# A nanobody against an archaeal EFG domain-containing protein

The starting design is a nanobody (VHH) of 116 residues, modelled against an elongation factor EFG domain-containing protein from a Candidatus Lokiarchaeota archaeon. The target sequence may represent just one domain of that protein. Nothing here rests on a binding measurement: every structure and every effect is a prediction.

Target sequence: MILICIEFSPFGEMVEIDAQLVLLEPIYQTTIQIPPELIKKALNLLAKYQLKVNKVFQDNEYQTLIDFFMPVRYAMDFTEDIRNKTSGRAFWQNIFHSFQPVPSDIMDTIISDIRFRKGLSW

Starting nanobody: QVQLQESGGGLVQAGGSLRLSCAASGNISDFKLLGWYRQAPGKEREFVAGIRGGGTRYADSVKGRFTISRDNAKNTVYLQMNSLKPEDTAVYYCAAGVTRRYFNYWGQGTQVTVSS

Here is the predicted structure of the unmutated complex.
């Protein structure tokens, strides 16, 4: 079987690898900056998104930094959620990091969304 | 984390009805996306029904026969399946997403078998 992949940012990246289909997606390295008293809220949100924390450290008495990797497909919703959870007191920076294989358990969701992307509800 | 557990599957004759339930260990109001998928033997997993915001969406093959709903007080998502056909035989999976477009939590699945 010839491997066929679809890139998602801006149009996805297709990588052909012999023997199997692999979809790749772009990954951000994200750093969020929040007041230290809000760290639990931020970590709870990362857990709901099933995101693994790379590093947490307190930058100063007013700011804590959390570093993690996040699929670009999560970015819009995560940014809205962290802003809401921290009442606008969070700052963040997203830097492109890499392309990584899409988890197989969401493959059908991604393919369906691509097929009906033109204003369809899903 | 959140766990999803389906129930209500079983054997039913064609033309019959079943109601599937999906209990969530977390608060389902936190999810932007709720839905059902199914997978028949030898086939790819396919979308059945979904809720996003106030809207619902159904696969063409089940429109008019299946109804998805939610009960936030019971922390449960339902799939009412009417006028069942043998081709509806599959493992049915509950799914939830923290984003508006992608599911990131999946249940274990419940078998639905429709005899002719």
């Amino acid at each position: 079987m010839i491997l066929i992949c679809i890139e998602f940012s801006p149009f996805g990246e297709m990588v052909e690898i012999d023997a199997q289909l692999v979809l790749l997606e772009p990954i951000y390295q994200t750093t969020i900056q929040i007041p230290p008293e809000l760290i639990k809220k931020a970590l709870n949100l990362l857990a709901k998104y099933q995101l693994k924390v790379n590093k947490v450290f307190q930058d100063n008495e007013y700011q804590t930094l959390i570093d993690f990797f996040m699929p670009v497909r999560y970015a819009m919703d995560f940014t809205e959620d962290i802003r809401n959870k921290t009442s606008g007191r969070a700052f963040w920076q997203n830097i492109f990091h890499s392309f990584q294989p899409v988890p197989s358990d969401i493959m059908d969701t991604i393919i369906s969304d691509i097929r009906f992307r033109k204003g369809l509800s899903w | 984390q959140v766990q999803l557990q389906e129930s209500g599957g079983g054997l039913v004759q064609a033309g019959g009805s079943l109601r599937l339930s999906c209990a969530a260990s977390g608060n389902i109001s936190d999810f932007k996306l709720l839905g059902w998928y199914r997978q028949a033997p030898g086939k790819e997993r396919e979308f059945v029904a979904g809720i996003r915001g106030g809207g619902t969406r159904y696969a063409d093959s089940v429109k008019g026969r299946f109804t998805i709903s939610r009960d936030n007080a019971k922390n449960t998502v339902y799939l009412q399946m009417n006028s069942l056909k043998p081709e509806d035989t599959a493992v049915y999976y509950c799914a939830a997403g923290v984003t508006r477009r992608y599911f990131n939590y999946w249940g274990q699945g419940t078998q639905v078998t429709v005899s002719s």

Residues are numbered sequentially along each chain, not by an antibody numbering scheme.

The nanobody lays its CDR3 loop across a largely helical surface. Val98, Asn104 and Tyr105 meet the target's Lys48, Tyr49 and Gln50, while Thr99 and Arg100 reach an acidic helix carrying the target's Asp77, Glu80 and Asp81. The nanobody's Arg101, Tyr102 and Phe103 extend toward another helix, which bears Thr109, Ile110 and Asp113.

From CDR1, Asp30 forms a salt bridge with the target's Lys48, and Lys32 pairs with its Asp77 and Asp81. In CDR2, Arg52 and Arg57 rest against the target's terminal Trp122. In the framework, Trp106 touches the target's Asp105, and Glu44 sits near the like charge of its Asp108.

Each trial makes one or more substitutions in the parent sequence, meaning the best nanobody so far, and is compared with that parent.

## CDR3 and the neighbouring CDR2 loop

Trial 1 combines R52M with R101Y, and predicted affinity decreases sharply. In the parent, Arg52 lies against the target's Trp122, while Arg101 forms a salt bridge with the target's Asp113 close to the like charge of its Arg117. Both replacements remove a positive charge. The variant cannot be placed reliably on the target, so its new contacts are unknown, and the loss cannot be assigned to either substitution.

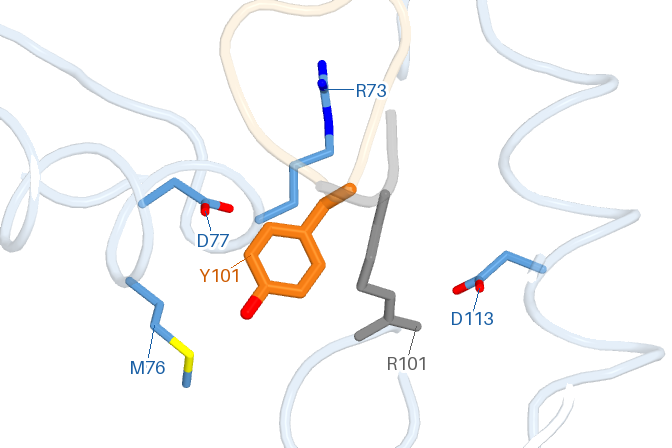
R101Y, with the variant laid onto the parent's pose, showing the old side chain in gray, the new one in orange and the target's Arg73, Met76, Asp77 and Asp113 in blue. In every panel, a dashed line is a polar contact in that particular model; a bond that most other predictions lack is treated as absent in the text.

Trial 2 tests Y105E, which is predicted to be very harmful. The nanobody's Tyr105 hydrogen-bonds to the backbone of the target's Lys48 and lies against its Gln50. Glutamate lacks the ring and cannot ordinarily donate a hydrogen bond, so it probably replaces neither contact. No dependable binding geometry emerges, even though a lysine is nearby to attract the new charge.

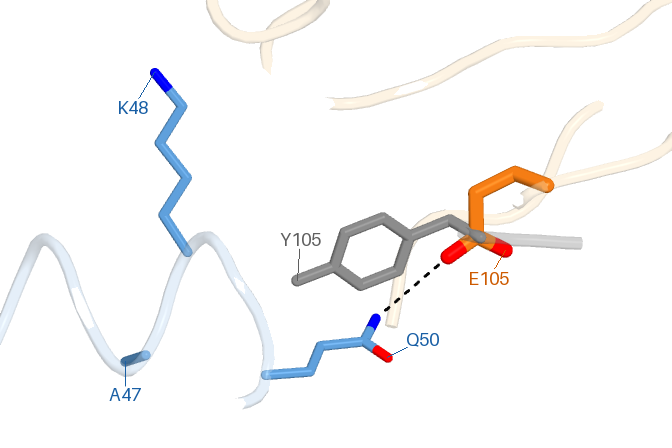
Y105E beside the target's Ala47, Lys48 and Gln50.

With V98M in trial 3, predicted affinity increases. Like the valine, Met98 sits against the target's Lys48 and Tyr49, and its backbone now also hydrogen-bonds to Tyr49. Elsewhere, the nanobody's Asn104 gains a hydrogen bond to the backbone of the target's Lys48, while Lys32 trades its salt bridge with the target's Asp77 for simple contact. The longer, flexible methionine may fit better against the aromatic ring and the lysine's hydrocarbon stem, letting the loop settle. V98M becomes part of the parent sequence.

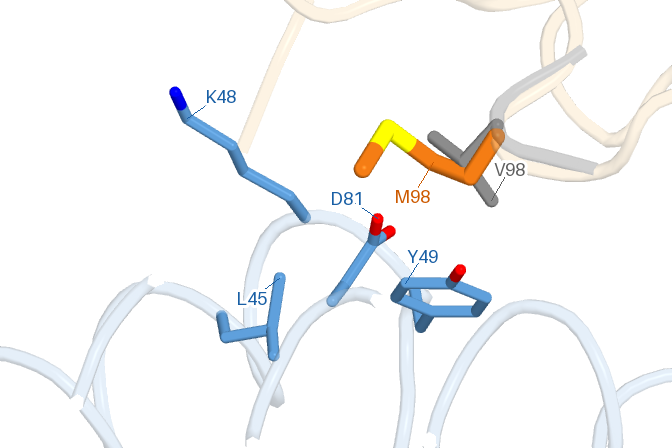
V98M among the target's Leu45, Lys48, Tyr49 and Asp81.

Trial 4 makes R101Y alone, and the substitution is predicted to be strongly harmful. The model yields no trustworthy complex. Tyrosine would relieve the repulsion from the target's Arg117, but it cannot form a salt bridge with Asp113, and its rigid ring may fit poorly. This substitution could by itself account for trial 1, which leaves the effect of R52M unknown.

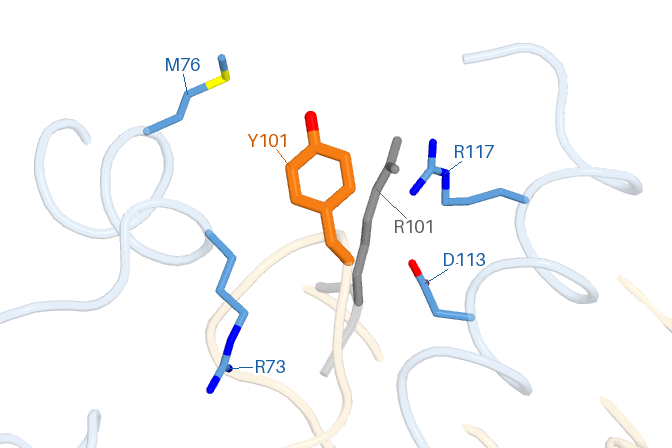
R101Y with the target's Arg73, Met76, Asp113 and Arg117.

F103L, in trial 5, brings a large decrease in predicted affinity. The parent's Phe103 only grazes the target's Ile106 and Thr109, yet the leucine variant has no well-defined placement. Such light contacts do not explain the loss. One possibility is that the phenyl ring supports the shape of CDR3 itself.

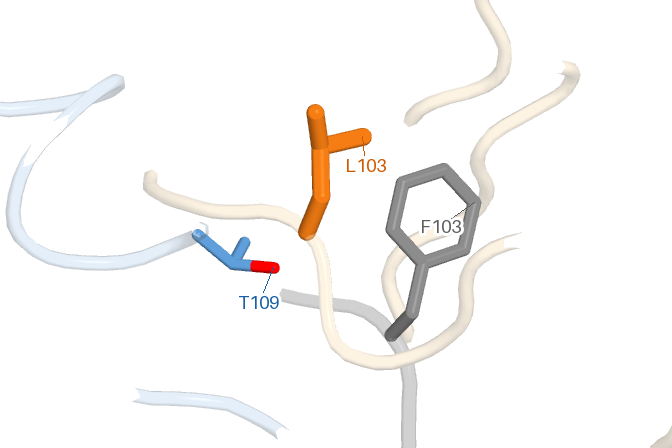
F103L next to the target's Thr109.

Trial 6 pairs R101Y with F103Y, and again predicted affinity decreases steeply. Position 103 keeps its ring and gains a hydroxyl, while position 101 loses the charge that paired with the target's Asp113. How this variant would sit is unresolved. Since R101Y is already damaging alone, the result says little about tyrosine at 103, except that it does not rescue the design.

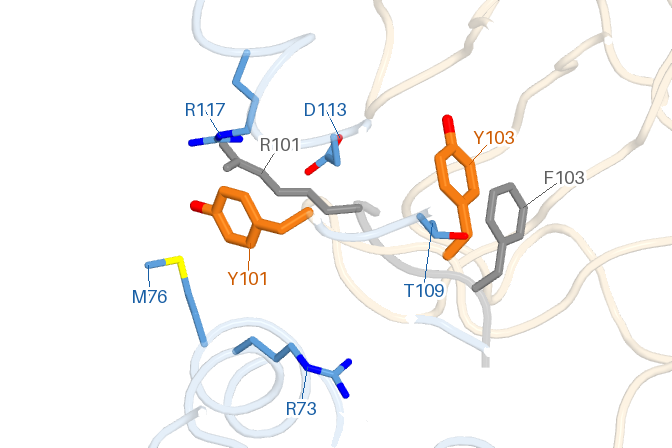
R101Y and F103Y with the target's Arg73, Met76, Thr109, Asp113 and Arg117.

## Around the target's Lys48 and its acidic helix

In trial 7, R57Q and Y105R together are predicted to be highly harmful. The parent's Arg57 lies along the target's Ser121 and Trp122, and its Tyr105 rests on the target's Lys48 and Gln50 while hydrogen-bonding to the Lys48 backbone. Glutamine shortens the first side chain, and arginine replaces the ring with a positive charge beside a lysine. Either could matter, but the variant gives no reliable structure of the complex to inspect.

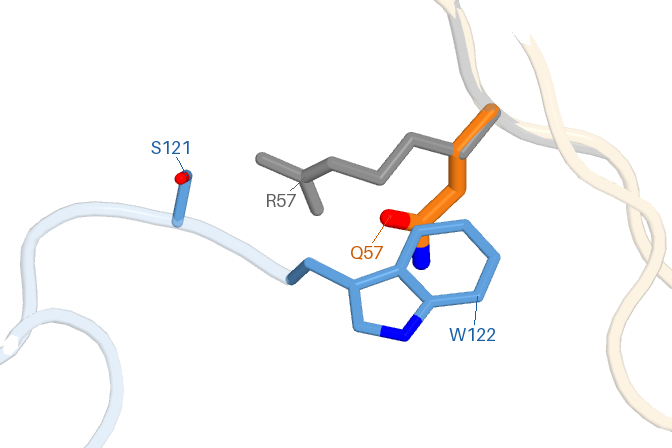
R57Q near the target's Ser121 and Trp122, with the variant laid onto the parent's pose.

Trial 8 introduces K32D and Y105W, and predicted affinity decreases greatly. The nanobody's Lys32 touches the target's Asp77 and pairs with its Asp81, so an aspartate here would be expected to turn attraction into repulsion. Tryptophan keeps position 105 aromatic, but it is bulkier and lacks tyrosine's hydroxyl. The placement of the variant is uncertain, and the two effects cannot be separated.

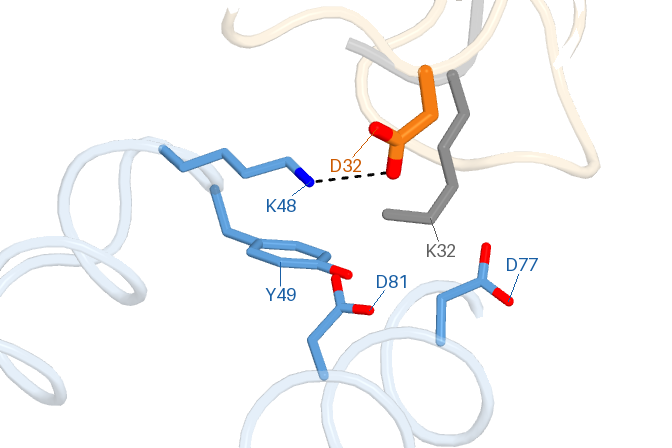
K32D facing the target's Lys48, Tyr49, Asp77 and Asp81.

The substitution in trial 9 is D30Y, predicted to be very harmful. The nanobody's Asp30 forms a salt bridge with the target's Lys48, and a neutral tyrosine cannot preserve it. The model no longer settles on a binding mode, which suggests that this charge pair helps to hold CDR1 in place.

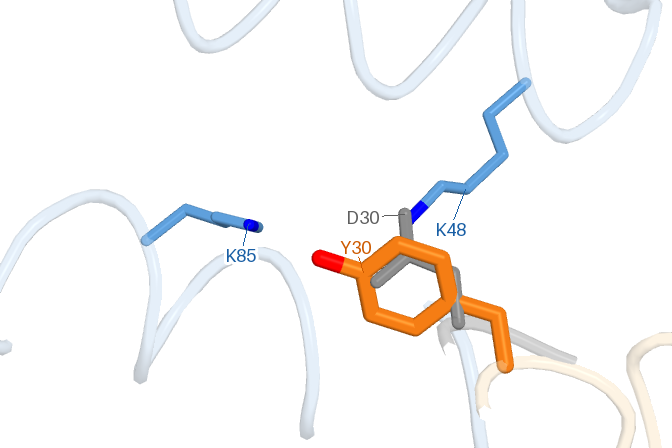
D30Y near the target's Lys48 and Lys85.

## The middle of CDR3 and the flanking loops

Trial 10 makes Y102M, with a large decrease in predicted affinity. The parent's Tyr102 spans two helices, contacting the target's Arg73, Thr109, Ile110 and Asp113 and hydrogen-bonding to Asp113. Methionine is hydrophobic but offers neither the flat ring nor the polar tip, and no convincing complex is obtained. Greasy bulk alone appears insufficient at this partly charged site.

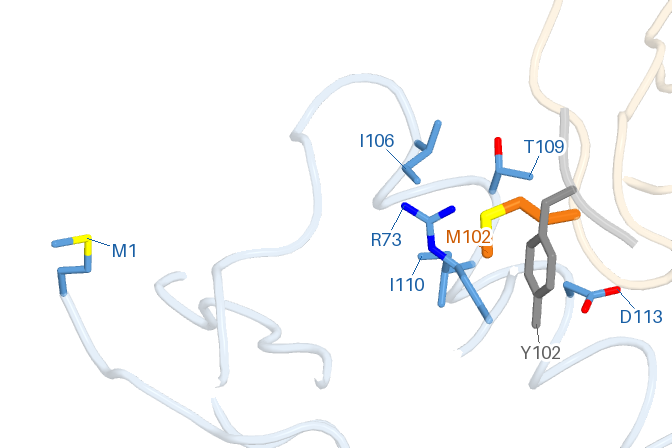
Y102M surrounded by the target's Met1, Arg73, Ile106, Thr109, Ile110 and Asp113.

Trial 11 joins T99D to N104G, a pair predicted to be severely harmful. The nanobody's Thr99 sits against the target's Tyr74 and Asp77, and Asn104 hydrogen-bonds to the target's Gln50 and to the backbone of its Lys48. Aspartate would bring a negative charge up to Asp77, while glycine would remove the amide side chain and loosen the loop. Both are plausible causes, and the variant is too poorly placed to distinguish them.

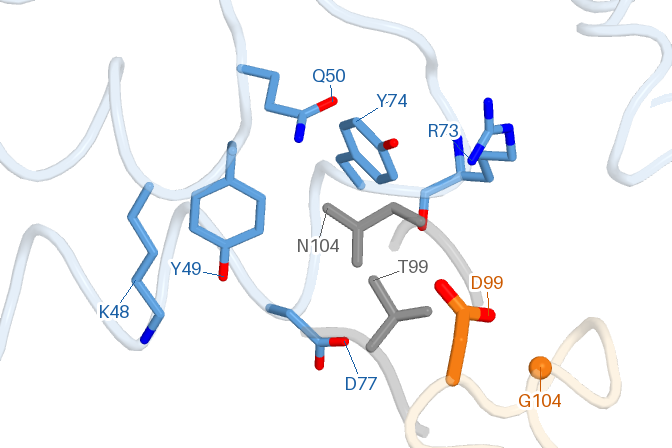
T99D and N104G with the target's Lys48, Tyr49, Gln50, Arg73, Tyr74 and Asp77.

After I51Y in trial 12, predicted affinity decreases sharply and the nanobody's position becomes uncertain. Its Ile51 only brushes the target's Trp122, so lost contact is an unlikely explanation. This residue usually points into the nanobody's own fold, where a larger ring might disturb CDR2.

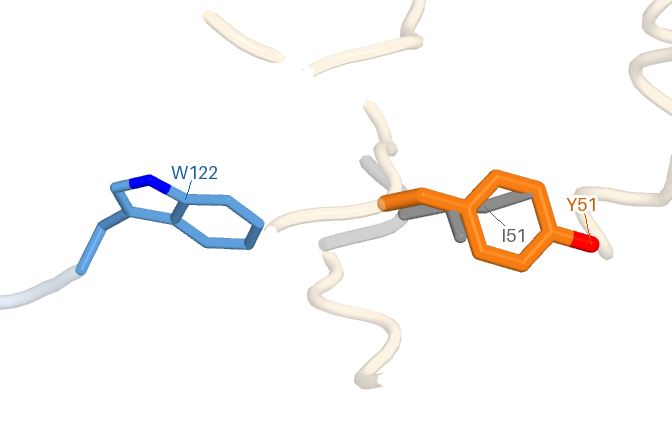
I51Y near the target's Trp122, with the variant laid onto the parent's pose.

Trial 13 combines D30R with F103M and is predicted to be strongly harmful. Arginine at 30 would face the target's Lys48 with a like charge, and methionine at 103 removes the ring that lightly touches the target's Ile106 and Thr109. No credible arrangement is found. Both positions have already proved sensitive to other single substitutions, so either change may be responsible.

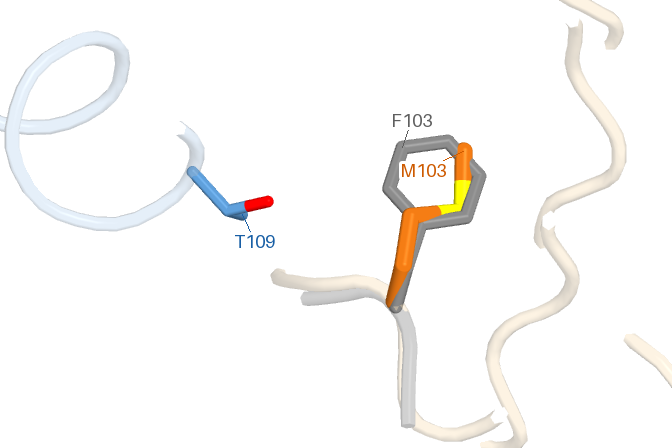
F103M beside the target's Thr109, with the variant laid onto the parent's pose.

Trial 14 brings R100K and Y102D, and predicted affinity decreases, though less drastically. Here the complex remains defined. Lys100 keeps both the backbone hydrogen bond and the salt bridge that arginine makes with the target's Asp77. Asp102 stays against the target's Arg73 and forms a salt bridge with it, but gives up tyrosine's contacts with Thr109, Ile110 and Asp113. The nanobody's Asp30 also gains a salt bridge with the target's Lys85.

The lost contacts point to position 102 as the likelier cause, although neither substitution is tested alone. Pairing with Arg73 may provide partial compensation that methionine cannot. The parent sequence still differs from the start only by V98M.

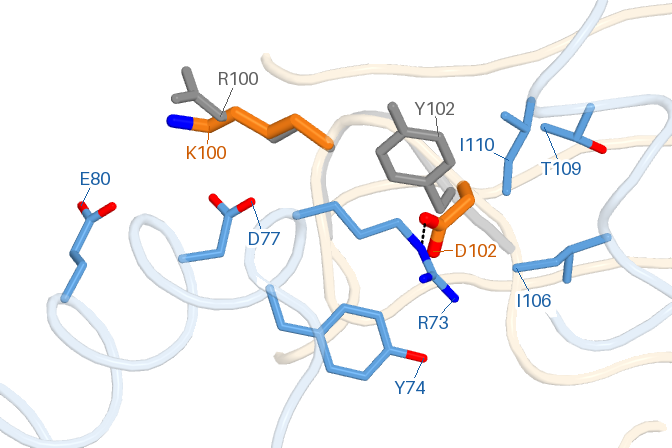
Y102D and R100K with the target's Arg73, Tyr74, Asp77, Glu80, Ile106, Thr109 and Ile110.

## Side chains facing the target's carboxylates

Trial 15 tests K32R, which is predicted to be helpful. The parent's lysine touches the target's Asp77 and forms a salt bridge with Asp81. Arginine keeps these contacts, extends the salt bridging to Asp77 and Glu80, and hydrogen-bonds to the target's Tyr49. Its broad guanidinium group can donate hydrogen bonds in several directions, which probably suits this cluster of acids. The backbone of the nanobody's Met98 loses its hydrogen bond to Tyr49, but the balance is favourable, and K32R joins V98M in the parent sequence.

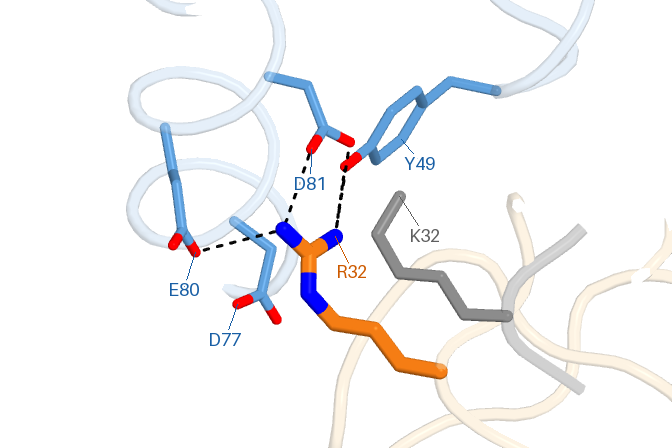
K32R facing the target's Tyr49, Asp77, Glu80 and Asp81.

With R32Y in trial 16, predicted affinity decreases heavily. Tyrosine could in principle donate a hydrogen bond, but it cannot reproduce arginine's salt bridges to the target's Asp77, Glu80 and Asp81. The model finds no clear way to seat the variant. Taken with the lysine and arginine results, this suggests that position 32 needs positive charge as well as reach.

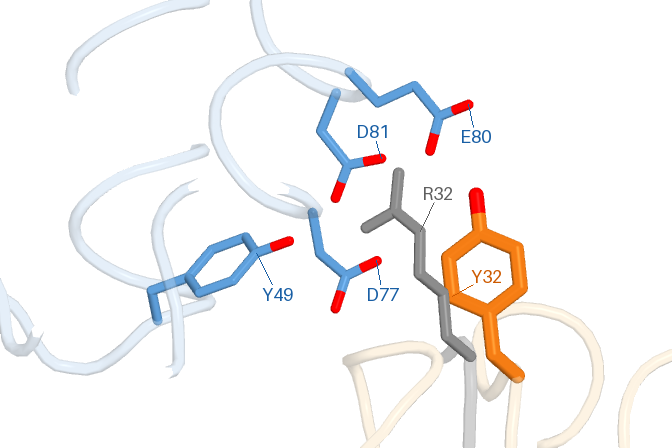
R32Y beside the target's Tyr49, Asp77, Glu80 and Asp81.

Trial 17 makes T99D on its own, and it is predicted to be very harmful. The small, neutral threonine fits against the target's Tyr74 and Asp77, whereas aspartate would probably be repelled by Asp77. The complex is again ill-defined. T99D may therefore suffice to explain trial 11, leaving the cost of N104G undetermined.

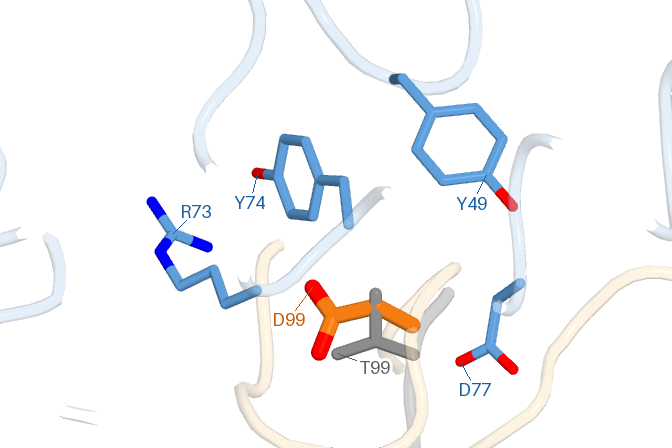
T99D among the target's Tyr49, Arg73, Tyr74 and Asp77.

Trial 18 pairs G50S with R101K, and predicted affinity increases. The nanobody's position 50, in CDR2, makes no persistent contact with the target as either glycine or serine. In the current parent, Arg101 lies near the target's Arg117 and no longer shows its earlier salt bridge with Asp113. Lys101 restores that bridge without the close approach of like charges, although the nanobody's Arg100 loses a salt bridge to the target's Glu80.

The more compact charged group of lysine may reach Asp113 while staying clear of Arg117. Serine could also contribute by shaping the nanobody, so the gain belongs to the pair, and both substitutions are kept.

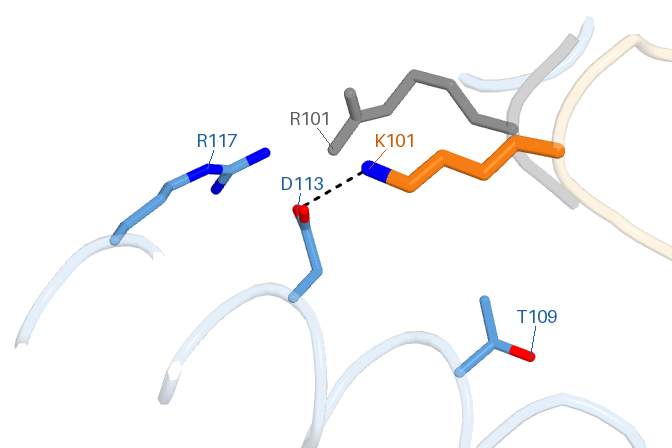
R101K with the target's Thr109, Asp113 and Arg117.

## The resulting complex

The best design overall carries K32R, G50S, V98M and R101K. Its predicted affinity is far higher than that of the starting nanobody, and its interface is modelled with confidence.

Final nanobody: QVQLQESGGGLVQAGGSLRLSCAASGNISDFRLLGWYRQAPGKEREFVASIRGGGTRYADSVKGRFTISRDNAKNTVYLQMNSLKPEDTAVYYCAAGMTRKYFNYWGQGTQVTVSS

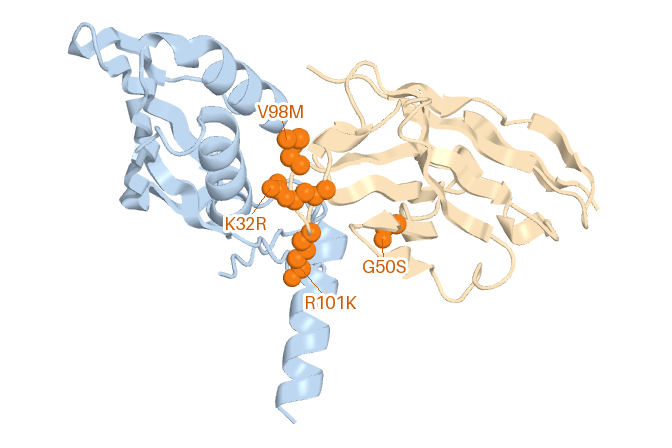
The whole final complex, with the target in pale blue, the nanobody in pale orange and the side chains that differ from the start as orange spheres.

## What this target wants from a binder

The predictions favor positive side chains opposite the target's acids. Arginine does best of the residues tried at position 32, where it engages Asp77, Glu80 and Asp81, and the nanobody's Arg100 also holds Asp77. Position 101 favors a positive charge for the target's Asp113, with lysine present in the best design alongside Ser50.

Around the target's Lys48, Tyr49 and Gln50, the favored binder offers aspartate at 30, methionine at 98 and tyrosine at 105, with Asn104 supplying further hydrogen bonds. Its Tyr102 covers the partly charged patch between the target's Arg73 and Ile110, and position 99 is best left as a small, neutral threonine.

The predictions argue against an acid at 99 or 105, against tyrosine in place of the charges at 30, 32 and 101, and against giving up the ring at 102. They also favor keeping the nanobody's Ile51 and Phe103, where substitution is costly even though contact with the target is slight.